# Mutating an antibody Fv against TCHQD

The target is glutathione S-transferase TCHQD from Arabidopsis thaliana.

Target sequence: MQLYHHPYSIDSQRVRLALEEKGIDYTSYHVNPITGKHMDPSFFRMNPNAKLPVFRNGSHIILDTIEIIEYLERIAEVSSGIEDATFNREVVEWMRKIREWESKLFTLAHIPDNRRLYVSKFLRMVVIARMAESPDLASAYHRKLREAYDTEDKLKDPGALRRSKDHLLRLLDEVETKLEGTTYLAGNEFSMADVMLIPVLARLSLLDLEEEYISSRKNLAEYWALVRRRPSYKKVIGRYFNGWRKYATLVKTWMFVRVRSLLRKY

Starting Fv, numbered sequentially along each chain: VH: EVQLVESGGGVVQPGRSLRLSCSASGFTFSSYWMSWVRQAPGKGLEWVAYISSSGSYIYYPDSVKGRFTISRDNSKNTLFLQMDSLRPEDTGVYFCARDLGSYYDWFDPWGQGTPVTVSS VL: DIQMTQSPSSLSASVGDRVTITCRASQDIDNYLTWYQQTPGKAPKLLIYDASSLQSGVPSRFSGSGSGTDYTFTISSLQPEDIATYYCQQYYDYPLTFGQGTKLQIT

Predicted starting complex, target first:
């Protein structure tokens, strides 16, 4: 089984947490979306939306996070002969609810404008170059270019940013209330609902927003402390929040983008 | 100054019970996870239990699970370890430790320890 | 359970010597490792966390390094007050486990 992902991608983290919690072996391939490598024609043919993660098992290619998790549930059930009672209707309802929060816009709104705009320009130039190189994929690349401009327009809209924040606050309030009565989100046992939520909390931590969004909620704060003690969290997320790996990734990414921009070789 | 002071240790026969206490001062006790760690005579350290800041989350290794009970009283800044069905292999010095929890599963500071001897 | 194996179990060195202690985990613990100092008759004291980060107030002669399964603790120039037993501890998975300890003595 193969997973194409990036360690700082929310949906990549969700799939990796699921794999680790289920004890499923996989081969990890890092694809950094800031460098534009997810737009390379060979990867783009396999994944025309250029989104991470991409899960592959033989001839099966699965792109949707919830579909990947559902597939992993079926594999685990066939392998063990035991249906996982912790994957039930409440879990699926939580997974869909958590996925509805638009994390990309929220994240980009917390990045300094000069860095964000520099990277945005670089990625648009990469897409334009790939359209010229691969005419058979031009329609799909044009869609990605339009998505980039649409995202820039939303970042200029204070109403869109406020709605994303308000949505997150409502989600976290609902989670806070649920955790009053249960150890984990969908009951007293760890489930795929927790797998969907943990990367949201990790993103808030990465953006230095724990105090505002997590610590202000007593049950959520203690839950956040509990789930970070899991080996799956430590391997998938905690490993990359250590500073030295984070610094190495930032340096490599920034050097790549700056050199390619200066040389105008997209 | 952060201080942790253990008490309640002693000499008991196998199968009996002891209750250890740990009095905390110099920090906001209710904000921190706490642990017990023990050290057999002339031997290394063994983690015994943790308890979350509110007391909602508790964990034991198999060596003491079902026999030991960790608890806390945040109004009195006190951590407890109830040790039932004691065995000779439970003999050692028992340390109370502040668990730096949220990001870290390590201990700073430790108390001075209270000795427990289980022998006939 | 993750087993932590320290080497050597004991050693003697002279003041000013460079001292090296190793800690090996039974599996990859991804730098989730601490080093403690326990002076005779005293409680353990935290020296190093995250395999290589020095705790506040700890002298700079102490250092840690390593990755994966193999970790190293170093005293660059041994001092008389460094007589102690040193322990590594992993915090990657429960139960939390310690190395068996390394007793350091001065000749």
């Amino acid at each position: 089984m193969q997973l194409y992902h990036h360690p700082y991608s929310i949906d990549s983290q969700r799939v990796r947490l699921a794999l680790e919690e289920k004890g499923i072996d996989y081969t990890s391939y890092h694809v950094n979306p800031i460098t534009g490598k997810h737009m390379d024609p060979s990867f783009f043919r396999m994944n025309p939306n250029a989104k991470l993660p991409v899960f592959r098992n033989g001839s099966h290619i699965i792109l949707d996070t919830i579909e990947i998790i559902e597939y992993l549930e079926r594999i685990a059930e066939v392998s063990s002969g035991i249906e996982d009672a912790t994957f039930n209707r409440e879990v699926v309802e939580w997974m869909r609810k958590i996925r509805e929060w638009e994390s990309k816009l929220f994240t980009l709104a917390h990045i300094p404008d000069n860095r964000r705009l520099y990277v945005s320009k670089f990625l648009r130039m990469v897409v334009i170059a790939r359209m010229a190189e691969s005419p058979d994929l031009a329609s799909a690349y044009h869609r990605k270019l339009r998505e980039a401009y649409d995202t820039e327009d939303k970042l200029k809209d204070p109403g869109a940013l406020r709605r994303s924040k308000d949505h997150l606050l409502r989600l976290l309030d609902e989670v806070e209330t649920k955790l009053e009565g249960t150890t984990y989100l969908a009951g007293n046992e760890f489930s795929m609902a927790d797998v969907m939520l943990i990367p949201v909390l990790a993103r808030l931590s990465l953006l230095d927003l724990e105090e505002e969004y997590i610590s202000s909620r007593k049950n959520l704060a203690e839950y956040w402390a509990l789930v970070r003690r899991r080996p799956s969290y430590k391997k998938v997320i905690g490993r990359y929040f250590n500073g030295w790996r984070k610094y190495a990734t930032l340096v490599k990414t920034w050097m790549f983008v700056r050199v390619r921009s200066l040389l105008r070789k997209y | 100054e952060v201080q942790l002071v253990e008490s309640g240790g002693g000499v008991v026969q196998p199968g009996r019970s002891l209750r250890l206490s740990c009095s905390a001062s110099g920090f906001t006790f209710s904000s921190y996870w706490m642990s017990w760690v023990r050290q057999a005579p002339g031997k290394g350290l063994e983690w015994v239990a943790y308890i979350s800041s509110s007391g909602s989350y508790i964990y034991y290794p198999d060596s003491v699970k079902g026999r030991f009970t960790i608890s806390r009283d945040n109004s009195k800044n006190t951590l407890f370890l109830q040790m039932d069905s004691l065995r000779p292999e439970d003999t050692g010095v028992y340390f109370c430790a502040r668990d730096l929890g949220s990001y870290y599963d390590w201990f700073d500071p430790w108390g001075q320890g209270t000795p427990v001897t289980v022998s006939s | 359970d993750i087993q932590m194996t320290q080497s050597p179990s004991s050693l003697s060195a002279s003041v000013g010597d460079r001292v090296t202690i190793t800690c090996r985990a039974s599996q990859d613990i991804d730098n989730y490792l601490t080093w403690y100092q326990q002076t005779p008759g005293k409680a353990p004291k935290l020296l190093i966390y995250d395999a290589s980060s020095l705790q506040s107030g700890v002298p700079s002669r102490f250092s840690g390094s390593g990755s994966g399964t193999d970790y190293t603790f170093t005293i660059s120039s041994l001092q008389p007050e460094d007589i102690a037993t040193y322990y590594c501890q992993q915090y990657y998975d429960y139960p939390l486990t310690f190395g068996q300890g390394t007793k350091l003595q001065i000749t």

Every structure and every effect on binding here is a computer prediction, not a measurement.

## Heavy-chain D105H and light-chain D30Q/Y94E

Heavy-chain D105 forms salt bridges with target R229 and K234, and light-chain D30 with target R239 and R245. Light-chain Y94 hydrogen-bonds to target R229. Is the D105H/D30Q/Y94E design a stronger binder than the starting Fv?

Prediction: No, far weaker. The antibody can no longer be placed reliably on the target. Losing the acidic partners of these basic residues is a likely cause, though the tyrosine may matter too. The starting Fv remains the current lead.

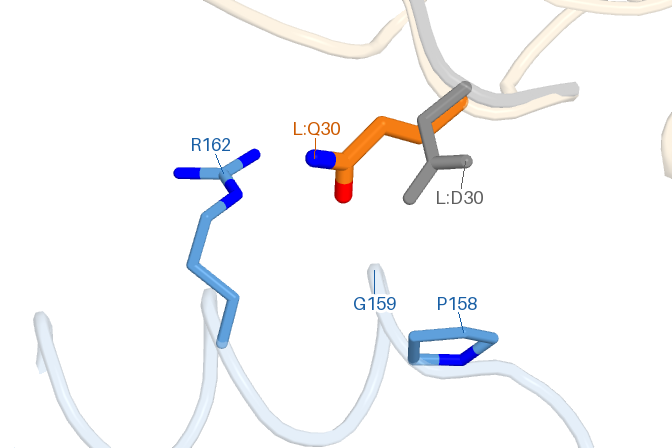
Light-chain D30Q, with the old binder laid onto the new pose, the old side chain gray, the new one orange and target P158, G159 and R162 blue. Only one of the repeated predictions is pictured each time, with dashes for its possible hydrogen bonds; only those that persist from model to model count as bonds in the text.

## Heavy-chain W106A/P109I and light-chain S53Y

Heavy-chain W106 and P109 lie in CDR-H3 and light-chain S53 in CDR-L2, none in steady contact with the target. What does W106A/P109I/S53Y do to the interaction?

Prediction: It tightens the interaction slightly, and this design becomes the current lead. The new residues make no steady contact either, while heavy-chain G101 loses its hydrogen bond to target R229 and heavy-chain D105 its salt bridge to target K234. The contacts do not explain the gain.

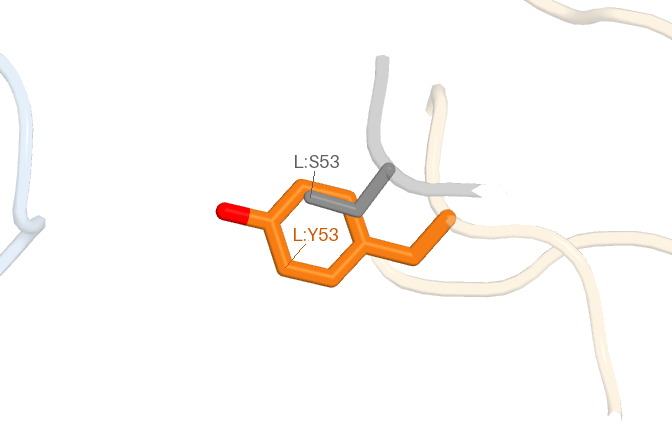
Light-chain S53Y, with no target residue close enough to draw.

## Heavy-chain S54D/I58T/L100E

Heavy-chain S54, in CDR-H2, hydrogen-bonds to target E222 through both backbone and side chain. Heavy-chain I58 and L100 have no lasting target contact. Does the S54D/I58T/L100E design bind less well than the current lead?

Prediction: Yes, far less well, so the lead stays. D54 puts a negative charge beside target E222, and heavy-chain S53 loses its backbone hydrogen bond to that glutamate. Replacing a hydrogen-bond donor with a repelling carboxylate is the likeliest cause.

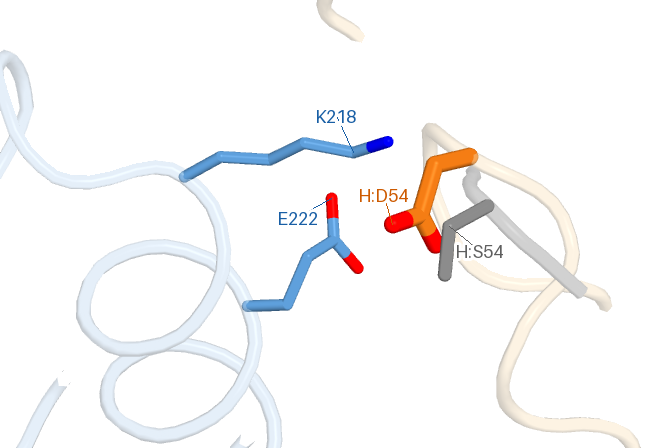
Heavy-chain S54D with target K218 and E222.

## Heavy-chain I58T/L100E

Here heavy-chain S54 stays, and only I58 in CDR-H2 and L100 in CDR-H3 change, both outside the contact surface. Does the I58T/L100E design bind more tightly than the current lead?

Prediction: No, about as tightly, and the lead is unchanged. Neither new residue engages the target. Since this pair is tolerated, the previous loss points to S54D.

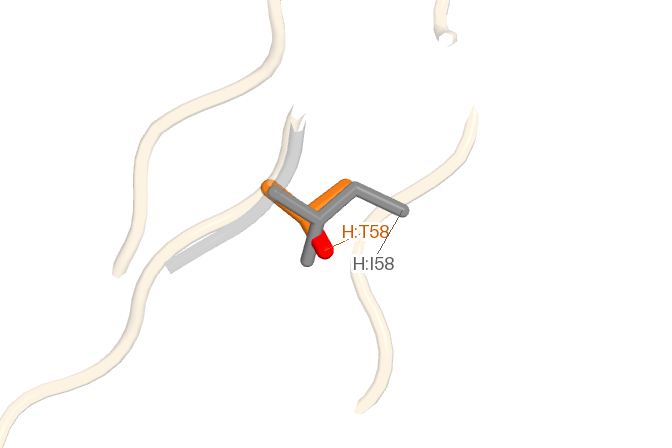
Heavy-chain I58T, with no target residue near enough to show.

## Heavy-chain I58T/L100T and light-chain N31D

Light-chain N31, in CDR-L1, has no regular target partner, and neither do heavy-chain I58 and L100. How does I58T/L100T/N31D affect complex formation?

Prediction: Complex formation is essentially unaffected, and the lead stands. The threonines stay off the target, and light-chain D31 only grazes target W244. The added charge finds no salt-bridge partner, which may be why it brings nothing.

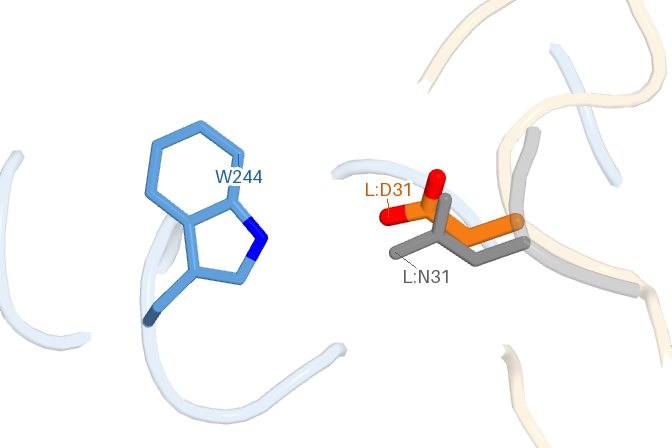
Light-chain N31D with target W244.

## Heavy-chain I58T

Heavy-chain I58 makes no steady contact, although its neighbour Y57 lies against the target. Is the design with I58T alone a stronger binder than the current lead?

Prediction: No, about equivalent, so the lead is kept. T58 also stays clear of the target, which seems indifferent to whether this branched side chain is hydrophobic or polar.

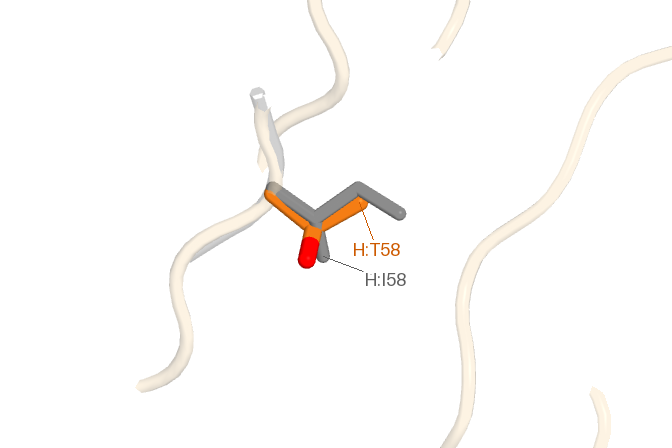
Heavy-chain I58T, with no target residue within drawing range.

## Heavy-chain S35H/I58T/L100E

Heavy-chain S35 sits in CDR-H1 and, like I58 and L100, has no consistent target contact. What does S35H/I58T/L100E do to the interaction?

Prediction: It tightens the interaction slightly, and all three mutations enter the current lead. H35 brushes target R229, and heavy-chain Y104 now rests against target R228 and R229. Because I58T/L100E alone is neutral, S35H probably supplies the gain, perhaps by shifting nearby side chains more than through its own faint contact.

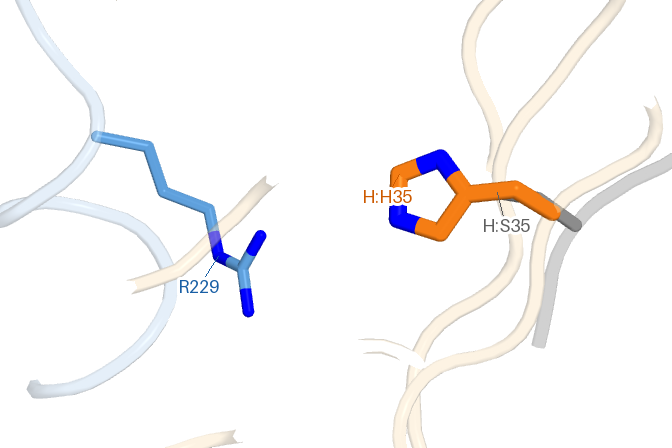
Heavy-chain S35H with target R229.

## Heavy-chain W33D and light-chain D28Y/Y53L

Heavy-chain W33, in CDR-H1, lies against target A225, L226 and R229. In the current lead, light-chain D28 just reaches target R239, and light-chain Y53 skims target W244. Does the W33D/D28Y/Y53L design bind less well?

Prediction: Yes, far less well, and it is set aside. No dependable bound arrangement emerges. A small, charged aspartate cannot cover the helix surface as tryptophan does, so W33D is the main suspect, though it is not tested alone.

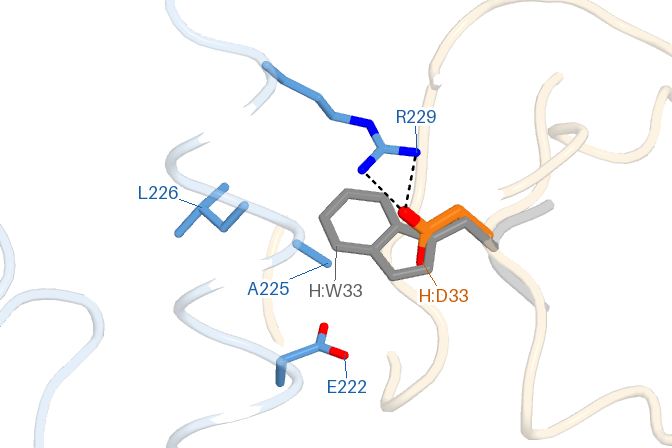
Heavy-chain W33D with target E222, A225, L226 and R229.

## Heavy-chain S30D/H35N

Within CDR-H1, heavy-chain S30 has no steady target partner, and H35 only brushes target R229. Does the S30D/H35N design bind more tightly than the current lead?

Prediction: No, about as tightly, so the lead stays. Neither new residue holds a target contact. Heavy-chain Y104 leaves target R228 and R229, while heavy-chain S102 and Y103 gain hydrogen bonds to target R228 and S205, respectively. These shifts may offset each other, and histidine itself appears dispensable.

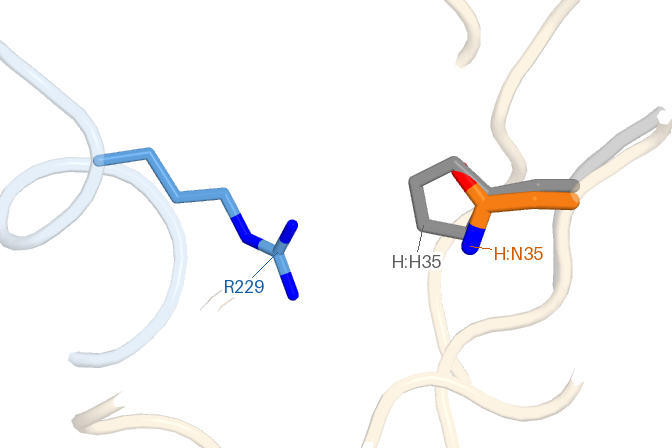
Heavy-chain H35N with target R229.

## Heavy-chain H35N and light-chain T34A

Heavy-chain H35 lies at the edge of target R229, while light-chain T34, in CDR-L1, has no lasting contact. How does H35N/T34A affect complex formation?

Prediction: It leaves complex formation about the same, and the lead is retained. Both new residues stay off the target. Heavy-chain Y104 again loses its packing, while heavy-chain Y103 gains hydrogen bonds to target S205 and E210, plausibly an even trade.

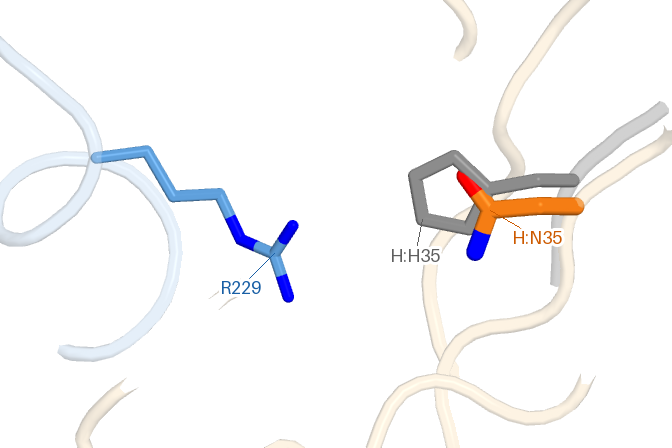
Heavy-chain H35N, shown with target R229.

## Heavy-chain H35N/P61A/G101N and light-chain T34N

Heavy-chain H35 lightly touches target R229. Heavy-chain P61 in the framework, heavy-chain G101 in CDR-H3 and light-chain T34 make no steady contact. Is the H35N/P61A/G101N/T34N design a stronger binder than the current lead?

Prediction: Yes, stronger, and it becomes the current lead. Of the new residues, only heavy-chain N101 reaches the target, grazing R228. Heavy-chain Y103 gains hydrogen bonds to target S205 and E210 and settles against R228 as heavy-chain Y104 withdraws. A better-seated CDR-H3 may explain the gain, but no single mutation can take the credit.

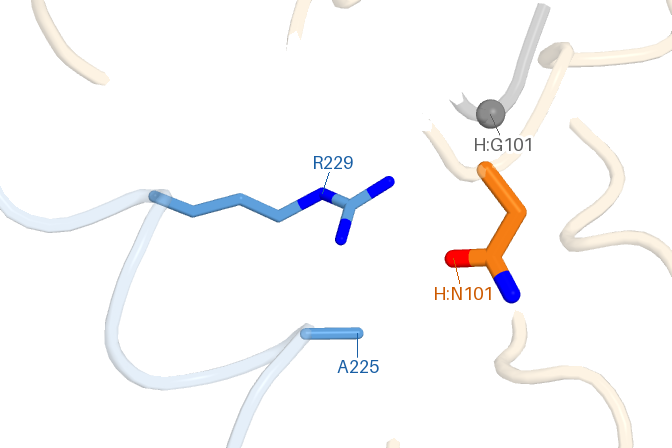
Heavy-chain G101N with target A225 and R229.

## Heavy-chain S56V/N101G

Heavy-chain S56, in CDR-H2, makes marginal contact with target E222, as heavy-chain N101 does with target R228. What does S56V/N101G do to the interaction?

Prediction: It probably loosens the interaction, so the lead stands. V56 still skims target E222, and G101 skims target R228 and R229. Heavy-chain W33 loses contact with target E222, and heavy-chain Y103 loses its hold on target E210 and R228. Valine may suit the polar surroundings of E222 poorly, but this design cannot separate the two mutations.

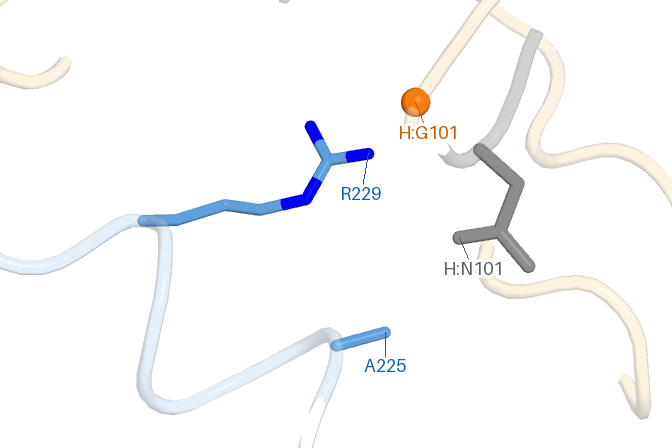
Heavy-chain N101G with target A225 and R229.

## Heavy-chain S56T/N101G/Y103W

Heavy-chain Y103, in CDR-H3, hydrogen-bonds to target S205 and E210 and leans on R228. Heavy-chain S56 and N101 lightly touch target E222 and R228, respectively. Does the S56T/N101G/Y103W design bind less well than the current lead?

Prediction: Yes, less well, and it is not carried forward. W103 rests against target S205 and R228 without the tyrosine's hydrogen bonds, and G101 makes a backbone hydrogen bond to R228. T56 grazes target E222, which again loses contact with heavy-chain W33. From this design alone, either loop could be responsible.

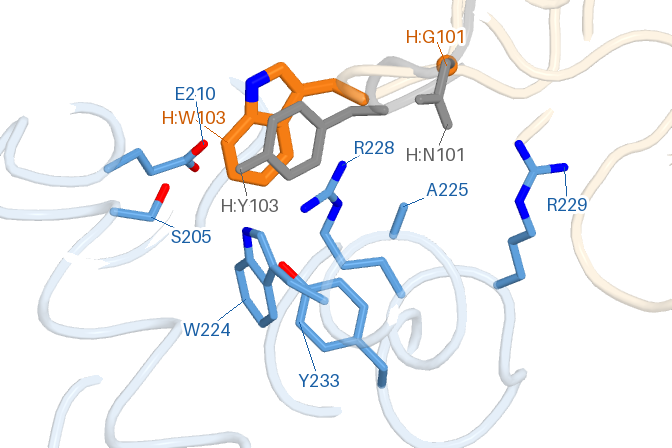
Heavy-chain N101G/Y103W with target residues including S205, E210, R228 and R229.

## Heavy-chain N101G/Y103W

Now heavy-chain S56 stays. The mutations replace heavy-chain N101, beside target R228, and heavy-chain Y103, whose hydroxyl bonds to target S205 and E210. Does the N101G/Y103W design bind more tightly than the current lead?

Prediction: No, about as tightly, and the lead is unchanged. G101 has no steady contact, and W103 keeps only the packing against target R228, so an aromatic ring may suffice there. The comparison implicates S56T in the previous loss. Threonine and valine both branch close to the backbone, which suggests that shape matters more than polarity at heavy-chain position 56.

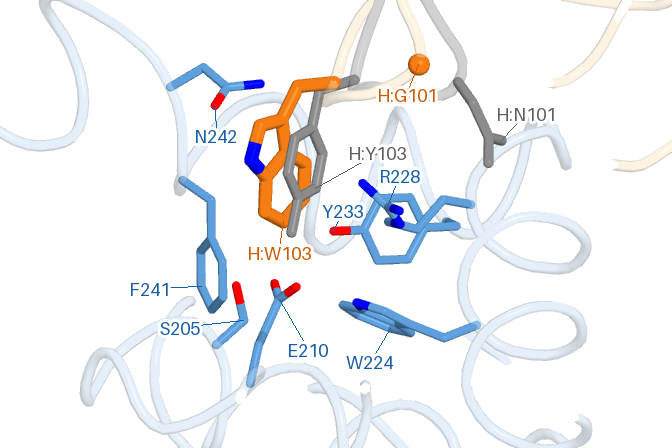
Heavy-chain N101G/Y103W with target residues including S205, E210, W224 and R228.

## What does TCHQD want from a binder?

The best design overall is the lead formed by heavy-chain H35N/P61A/G101N and light-chain T34N. Relative to the start, it carries heavy-chain S35N/I58T/P61A/L100E/G101N/W106A/P109I and light-chain T34N/S53Y, and it is predicted to bind far better.

Final sequence: VH: EVQLVESGGGVVQPGRSLRLSCSASGFTFSSYWMNWVRQAPGKGLEWVAYISSSGSYTYYADSVKGRFTISRDNSKNTLFLQMDSLRPEDTGVYFCARDENSYYDAFDIWGQGTPVTVSS VL: DIQMTQSPSSLSASVGDRVTITCRASQDIDNYLNWYQQTPGKAPKLLIYDASYLQSGVPSRFSGSGSGTDYTFTISSLQPEDIATYYCQQYYDYPLTFGQGTKLQIT

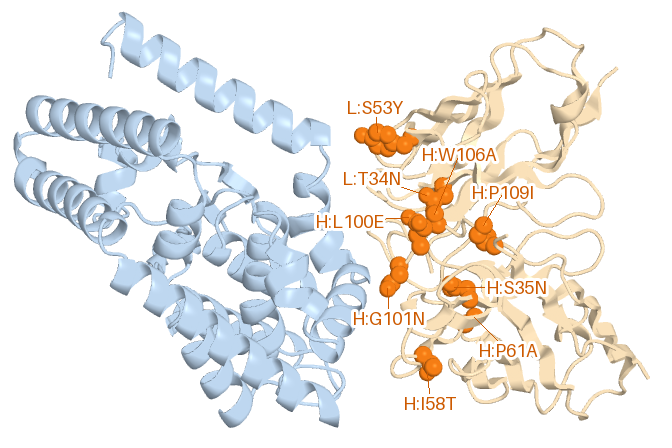
The final complex, with the target pale blue, the binder pale orange and side chains that differ from the start as orange spheres.

The predictions favor acidic side chains opposite the target's basic residues: heavy-chain D99 at target R229, heavy-chain D105 at target R229 and K234, and light-chain D30 at target R239 and R245. Target E222 calls for small, neutral hydrogen-bond donors, supplied by heavy-chain S52, S53 and S54.

They also favor aromatic cover. Heavy-chain W33 and Y57 lie over the target helix around E222 and L226, light-chain Y32 and Y92 meet target K234, and light-chain Y94 meets target R229. Against target R228, heavy-chain position 103 accepts tyrosine or, at least alongside N101G, tryptophan.

The predictions argue against a negative charge at heavy-chain position 54 and against threonine, and probably valine, at heavy-chain position 56. They also disfavor combinations that remove heavy-chain W33 or strip away the salt-bridging aspartates. The modelled gains come from keeping the main contacts and changing positions that touch the target little or not at all.